Biochemist: The target is the bacterial divalent-cation tolerance protein CutA: MALLPGPVADGDVLQVFTTLPAAEDAERLARALVESGQAACVQVAGPINSTYRWQGRVEHTREWLCLVKTDRRHWPALEQAVLRLHPYDTPELIAVPVVAGNRRYLDWLASVMAGGGQEE

The starting nanobody, numbered sequentially along its chain, is: QVQLQESGGGLVQPGGSLRLSCAASGSISDINPMGWYRQVPGKERELVATIKSSGSTIFADSARGRFTISRGNAKNTVYLQMNNLKPEDTAVYYCWSGSKPGGGVSTWGQGTQVTVSS

Backbone model:
């Protein structure tokens, strides 16, 4: 079944995932997204083991995971920034809506994103 | 699987130039993103430059303006031209290729030493 997510309101919080081939790639991306105001925060975890099927074989590789907090309004600019900065041709870049959370944390996140994300 | 072979490293004086080459072999039916990362002992690998299958490039800030990256005519070779080298550029340089959609198959070369003496 094709997933047809309903419209996500502009202020809805998104949890975004992407993986990168080196720790510094992930750190560079995290810094760029927060400094540009496209994300409220980015967590870097790694190394992780990625397992996938490729050309008839199951392969393993080490990657670094970025966990990005943003909102629906900023998604188009965030997506373009990630694609520009990411070394893969077709990176994993997926978003899920945050349906519940610590209210005070979500209020903080909304306040950071509400300023349009610009910090100079 | 892709196998990567680097060449072109060496010892150079500050202000000098080197050209690194990397040849990919093995399963090369598609043009893959390729590039160069470097590692100083005690630090994680960092990006230097990559070139995507589209020809788009990414450079680290430290490399922008001094380094260029290009593909060879056969598309399975990538070159890094490094100009105006500085002692801070001393590192092991690794060729990299990331071959499948969604990331995944990162292949790394064995590394070539670049030393910029001060």
């Amino acid at each position: 079944m094709a997933l047809l997510p309903g419209p996500v309101a502009d202020g809805d919080v998104l949890q975004v995932f992407t993986t990168l081939p080196a720790a510094e790639d992930a750190e560079r991306l995290a810094r760029a997204l927060v400094e540009s105001g496209q994300a409220a925060c980015v967590q870097v975890a790694g190394p992780i083991n990625s397992t996938y099927r490729w050309q008839g074989r199951v392969e393993h590789t080490r990657e670094w995971l970025c966990l990005v907090k943003t909102d629906r309004r900023h998604w188009p600019a965030l997506e373009q920034a990630v694609l520009r900065l990411h070394p893969y041709d077709t990176p994993e870049l997926i978003a899920v809506p945050v349906v519940a959370g610590n209210r005070r944390y979500l209020d903080w996140l909304a306040s950071v994103m509400a300023g349009g994300g610009q910090e100079e | 699987q892709v196998q990567l072979q680097e060449s072109g490293g060496g010892l150079v004086q500050p202000g000098g130039s080197l050209r690194l080459s990397c040849a990919a072999s093995g399963s090369i039916s598609d043009i893959n993103p390729m590039g160069w990362y470097r590692q100083v002992p005690g630090k994680e690998r960092e990006l230097v430059a990559t070139i995507k299958s589209s020809g788009s490039t990414i450079f680290a800030d430290s490399a922008r303006g001094r380094f260029t990256i290009s593909r060879g005519n056969a598309k399975n070779t990538v070159y890094l031209q490094m100009n105006n080298l500085k002692p801070e550029d001393t590192a092991v340089y690794y060729c990299w290729s990331g071959s499948k959609p969604g990331g995944g198959v990162s292949t790394w070369g064995q590394g070539t030493q670049v030393t910029v003496s001060s």

Structural biologist: Every structure and binding outcome here is computed rather than measured.

Biochemist: Comment on whether S53Y, in the binder's CDR2, favours or disfavours binding.

Structural biologist: It is predicted to disfavour binding. Serine hydrogen-bonds to the target's D89 through both backbone and side chain. The tyrosine variant has no reliable pose, so I can only infer that the ring fits poorly where a small hydroxyl group sits.

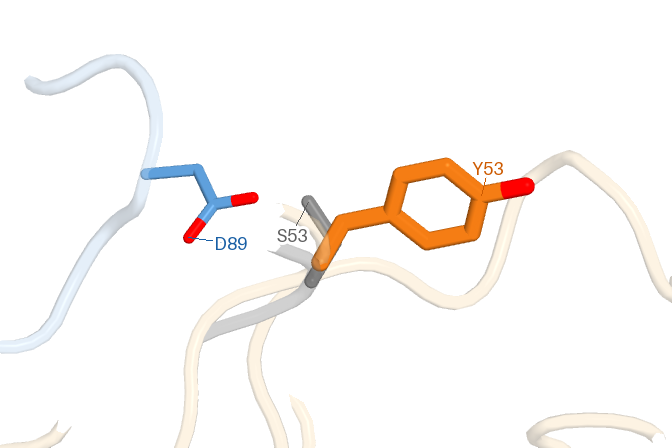
S53Y beside the target's D89, with the old side chain gray, the new one orange and target residues blue. Only one of the repeated predictions is pictured each time, with dashes for its possible hydrogen bonds; a bond that most other predictions lack is treated as absent in the text.

Biochemist: Can K52I, next door, out-bind the working design?

Structural biologist: No, it falls far short in the prediction. Lysine hydrogen-bonds to the target's backbone at L83 and H86, which isoleucine's hydrocarbon side chain cannot do. That is a likely cause, though the variant cannot be placed with confidence.

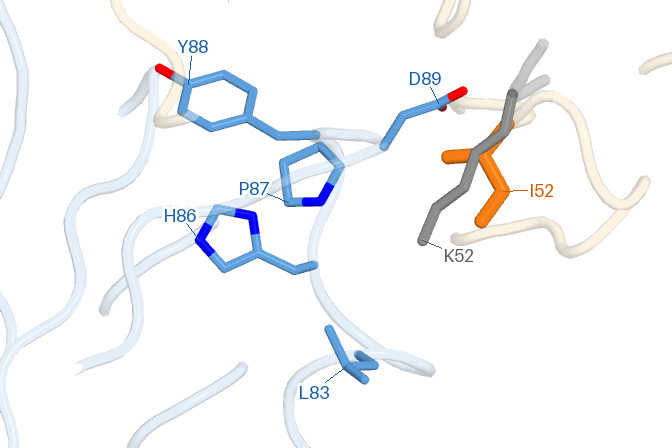
K52I with the target's L83 and H86 through D89.

Biochemist: Tell me whether S106V, in CDR3, gains or loses affinity.

Structural biologist: Neither; predicted affinity is about the same. Serine only grazes the target's P21, Y52, T61 and Y88, and valine only grazes its W54. Neither seems to contribute much, and serine stays.

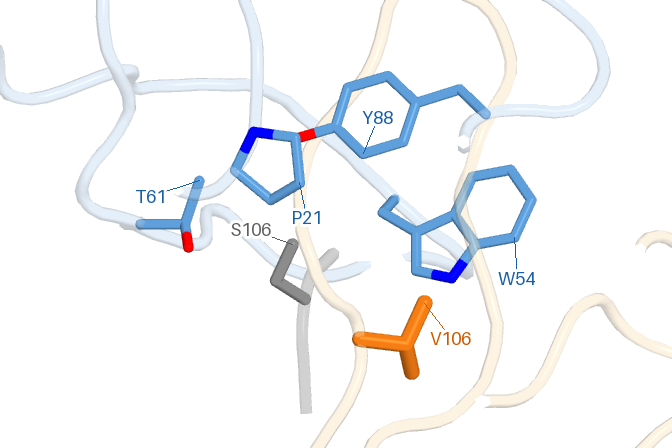
S106V with the target's P21, W54, T61 and Y88.

Biochemist: Does S27Y, in CDR1, help or hinder binding?

Structural biologist: It does neither in the prediction. Serine makes no consistent contact, and tyrosine just brushes the target's Q55. The working design is unchanged.

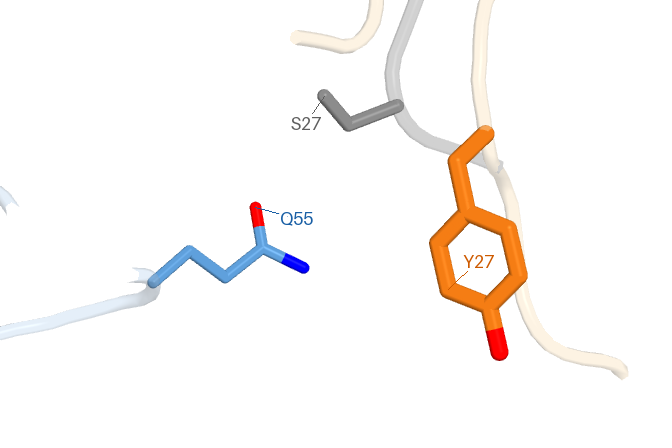
S27Y with the target's Q55.

Biochemist: Can I58R, in CDR2, beat the working design?

Structural biologist: No, its predicted binding is weaker. Isoleucine packs against the target's L85 and H86. There is no trustworthy pose with arginine, but a long, charged side chain is plausibly a poor substitute for that nonpolar contact.

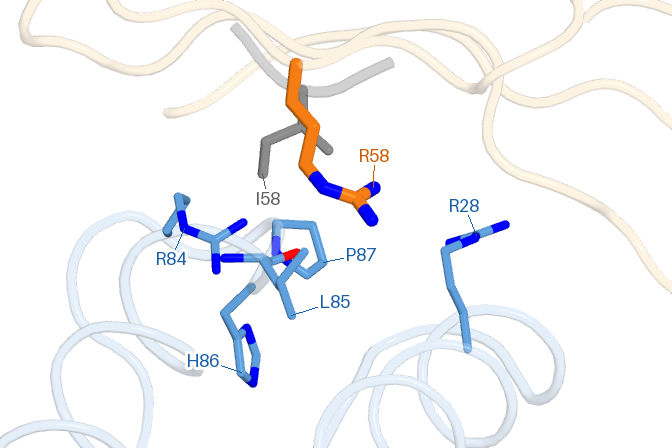
I58R with the target's R28 and R84 through P87.

Biochemist: Does P33E, in CDR1, gain or lose affinity?

Structural biologist: Neither; it is predicted to tie, so proline stays. Proline rests against the target's D89. Glutamate lies against Y88 and D89 and hydrogen-bonds to the D89 backbone, while the binder's D30, N32 and K52 add contacts. But it also brings a negative charge close to D89's own, which may cancel those gains.

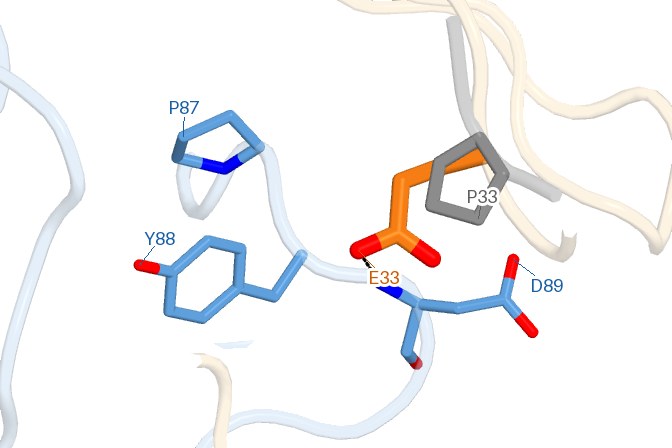
P33E with the target's P87, Y88 and D89.

Biochemist: Comment on how G104H, in CDR3, affects binding.

Structural biologist: It strongly favours predicted binding and becomes the working design. Glycine offers only a backbone hydrogen bond to the target's Y52. Histidine keeps that, packs against Y52, E63 and E92, and hydrogen-bonds to E63. Elsewhere, the binder's S106 gains a hydrogen bond to the target's Y88, while its K100 loses packing on W54. The polar ring appears to fill vacant space in an aromatic, acidic patch.

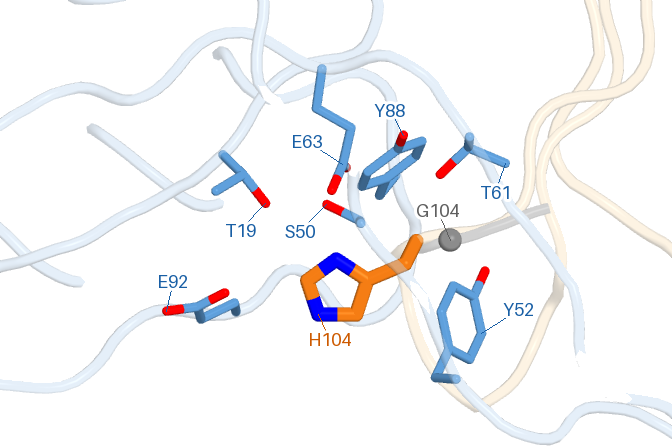
G104H with target residues including Y52, E63 and E92.

Biochemist: Can adding S106R out-bind that design?

Structural biologist: No, it is predicted to fall far short. Arginine trades serine's hydrogen bond to the target's Y88 for one to the P21 backbone, and packs against both residues. However, the binder's W96 loses contact with P21, its H104 loses E92, and its E46 comes close to the target's like-charged E24. The long side chain probably unsettles its neighbours.

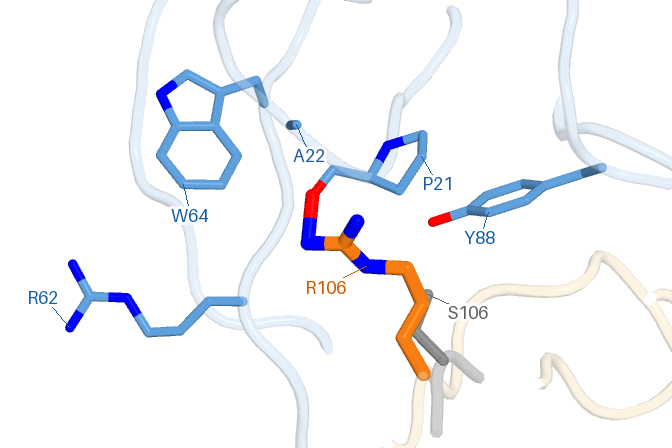
S106R with target residues including P21 and Y88.

Biochemist: Tell me whether S27Y gains or loses affinity with H104 in place.

Structural biologist: It gains predicted affinity and joins the working design. The contacts don't explain why: serine brushes the target's Q55, tyrosine has no steady contact in this model, and the binder's H104 loses its packing against E63. Since the same replacement tied earlier, its effect may depend on the background.

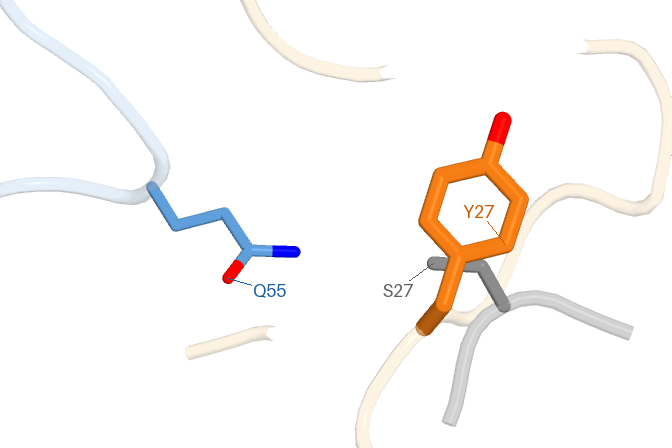
S27Y in the H104 background, with the target's Q55.

Biochemist: Does K100M, in CDR3, favour or disfavour binding?

Structural biologist: It strongly disfavours binding in the prediction. Here lysine lies along the target's Y52 and W54 and forms a salt bridge with E59. Methionine keeps only the W54 contact. A long, flexible chain seems insufficient without the charged tip.

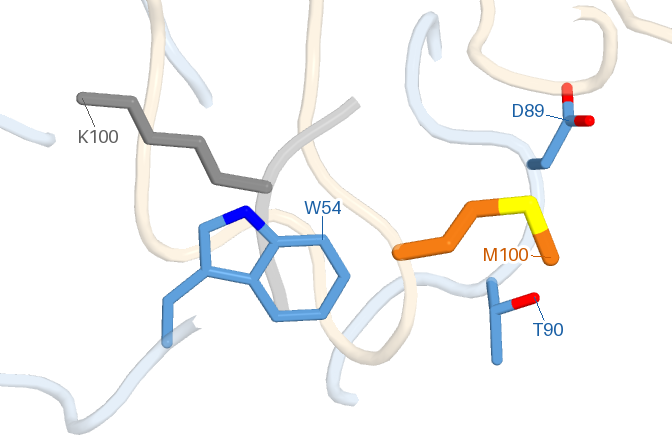
K100M with the target's W54, D89 and T90, the old binder laid onto the new pose.

Biochemist: Can S53G outdo the working design?

Structural biologist: No, it is predicted to fall short. Glycine loses serine's hydrogen bonds to the target's D89 and hardly reaches it. New contacts from the binder's K52 and H104 apparently don't compensate. So being small is not enough here; the hydroxyl probably matters.

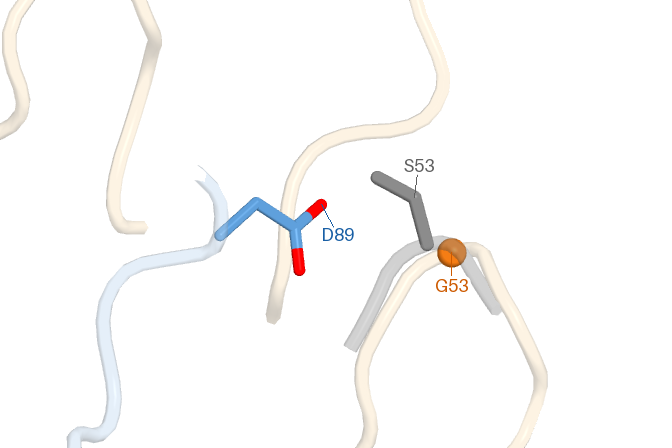
S53G with the target's D89.

Biochemist: Does P33A gain or lose affinity?

Structural biologist: It loses predicted affinity. Proline now packs against the target's Y88 and D89, whereas alanine only skims P87 and D89. Glutamate kept that packing and tied, so lost contact is a likelier explanation than a strict need for proline's rigidity.

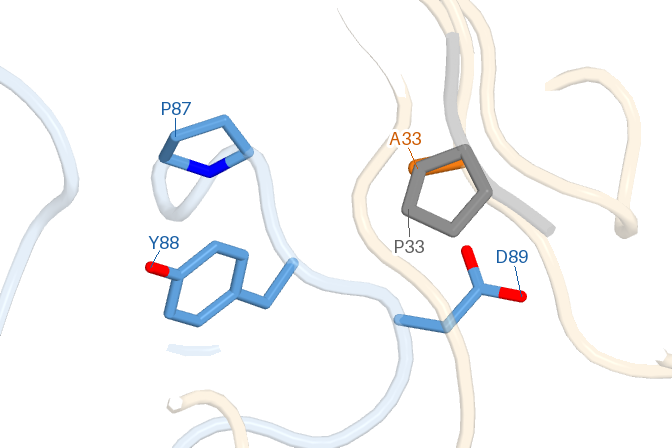
P33A with the target's P87, Y88 and D89.

Biochemist: Comment on whether N32G, also in CDR1, helps or hinders binding.

Structural biologist: It helps predicted binding and is carried forward. Asparagine and glycine both merely graze the target's D89, so the differences lie elsewhere. The binder's D30 gains packing on the target's W54, P33 gains P87, and the L47 backbone hydrogen-bonds to E24, though S106 loses its bond to Y88. Glycine's flexibility may let the loop settle more closely.

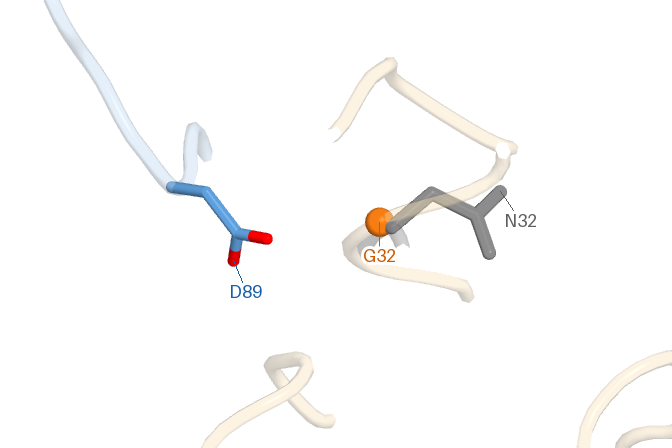
N32G with the target's D89.

Biochemist: Can S99H, in CDR3, out-bind this working design?

Structural biologist: No, the prediction is a tie, and serine stays. Both side chains sit against the target's W54, so the ring finds no new partner. The binder's K100 also loses a backbone hydrogen bond to T90, at no apparent net cost.

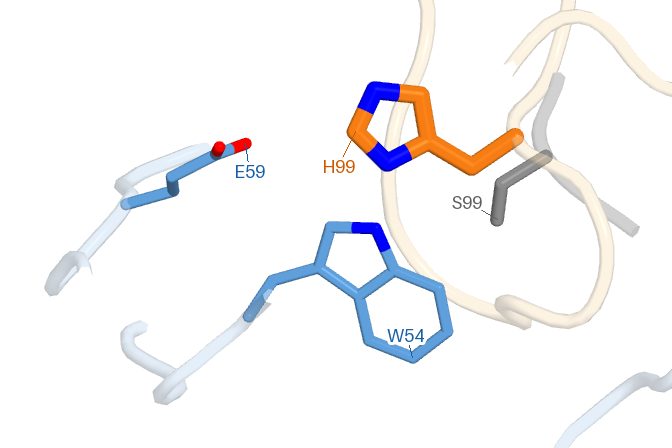
S99H with the target's W54 and E59.

Biochemist: Tell me whether S106D gains or loses affinity.

Structural biologist: It loses affinity in the prediction. Where serine makes only glancing contacts, aspartate packs against and hydrogen-bonds to the target's Y88, but also sits near the negatively charged E63. The binder gains backbone hydrogen bonds at residues 103 to 105 and loses contacts from L47, K52 and K100. Repulsion may contribute, although arginine's result shows that a positive charge is no remedy.

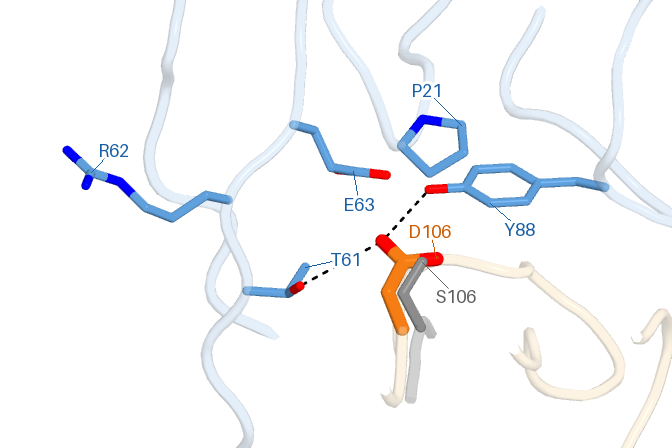
S106D with target residues including E63 and Y88.

Biochemist: Does S53N favour or disfavour binding?

Structural biologist: It is expected to disfavour binding. Asparagine can donate hydrogen bonds, yet it loses serine's bonds to the target's D89 and scarcely contacts it. The binder's K52 also slips off P87. With tyrosine and glycine faring worse too, this site seems to need serine's particular reach and geometry.

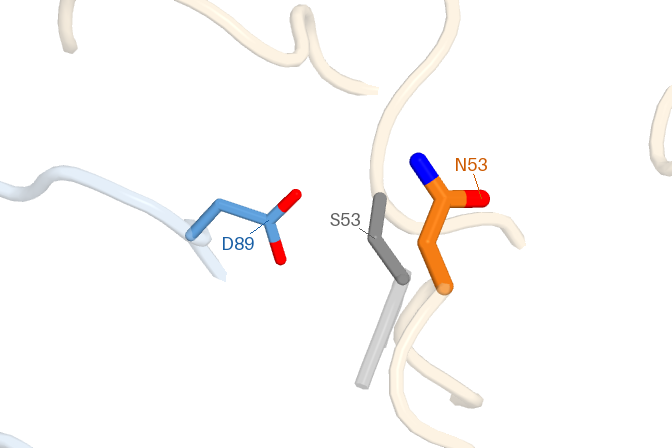
S53N with the target's D89.

Biochemist: Can I58K beat the working design?

Structural biologist: No, its predicted binding is far weaker. Isoleucine's packing against the target's L85 and H86 gives way to faint contact with R84 and L85, and the binder's L47 and K52 lose contacts with E24 and P87. Together with arginine, this suggests the patch prefers a compact nonpolar group to a long cation.

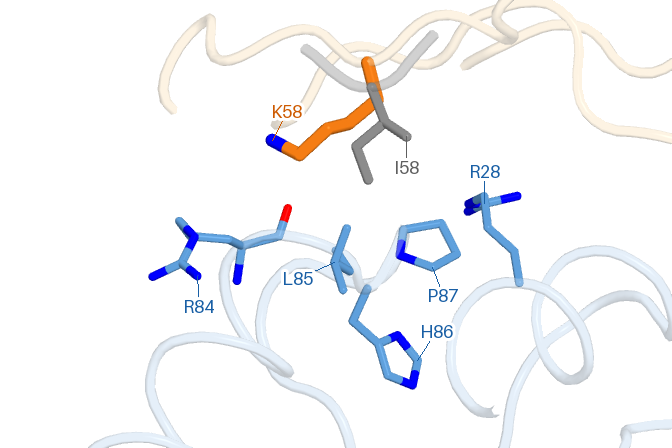
I58K with the target's R28 and R84 through P87.

Biochemist: Does H104R gain or lose affinity?

Structural biologist: It loses a great deal of predicted affinity. In the working design, histidine hydrogen-bonds to the target's T19 and E63 and packs against Y52, E63 and E92. Arginine keeps much of this and forms salt bridges with both glutamates. But the binder's K100 and G103 lose their backbone hydrogen bonds to T90, and L47 loses its bond to E24. I infer that fitting the longer side chain disturbs the loop more than the charge pairing repays.

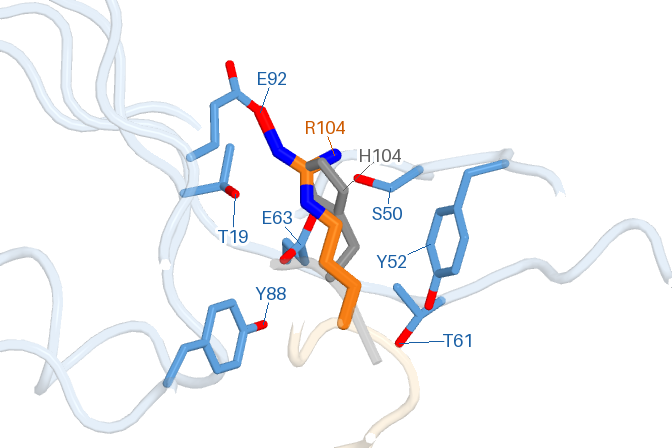
H104R with target residues including T19, Y52, E63 and E92.

Biochemist: Comment on how P33Y affects binding.

Structural biologist: It strongly disfavours predicted binding. Proline packs against the target's P87, Y88 and D89, and tyrosine keeps only Y88 and D89. Farther away, the binder's Y27 loses Q55, E44 loses A23, and H104 loses its hydrogen bond to T19. The bulky ring may shift the whole nanobody.

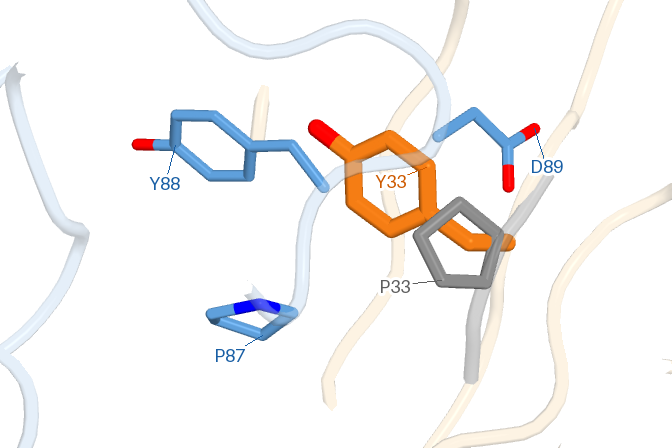
P33Y with the target's P87, Y88 and D89.

Biochemist: Which design comes out best overall?

Structural biologist: S27Y/N32G/G104H, with a confidently modelled interface and far better predicted binding than the start. Its sequence is: QVQLQESGGGLVQPGGSLRLSCAASGYISDIGPMGWYRQVPGKERELVATIKSSGSTIFADSARGRFTISRGNAKNTVYLQMNNLKPEDTAVYYCWSGSKPGGHVSTWGQGTQVTVSS

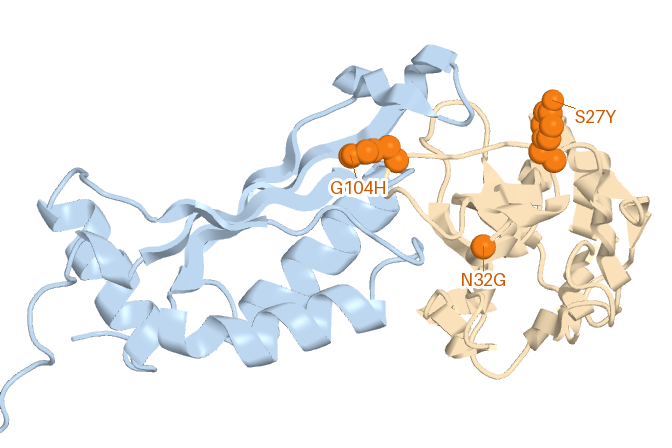
The final complex, with the target pale blue, the binder pale orange and the side chains that differ from the start as orange spheres.

Biochemist: What does this target want from a binder?

Structural biologist: The predictions favour histidine at binder position 104, fitted against the target's Y52, E63 and E92. In CDR2 they favour K52 to reach the target's backbone at L83 and H86, S53 to hydrogen-bond to D89, and a nonpolar I58 against L85 and H86. They prefer lysine to methionine at 100, although its salt bridge is absent from the final model.

In CDR1 they favour a medium-sized residue such as proline at 33, against the target's P87 to D89, and glycine at 32. Tyrosine at 27 helps once H104 is present, and rests on the target's Q55 in the final model. The binder's W96, against P21, P87 and Y88, and its framework Y37 and L47, against D25 and R28, also carry the interface, but no variant tests them.

The predictions argue against long cations at 58 and 104, arginine or aspartate at 106, alanine or tyrosine at 33, and replacing K52 or S53. Even a new salt bridge or hydrogen bond can accompany weaker predicted binding when neighbouring contacts give way.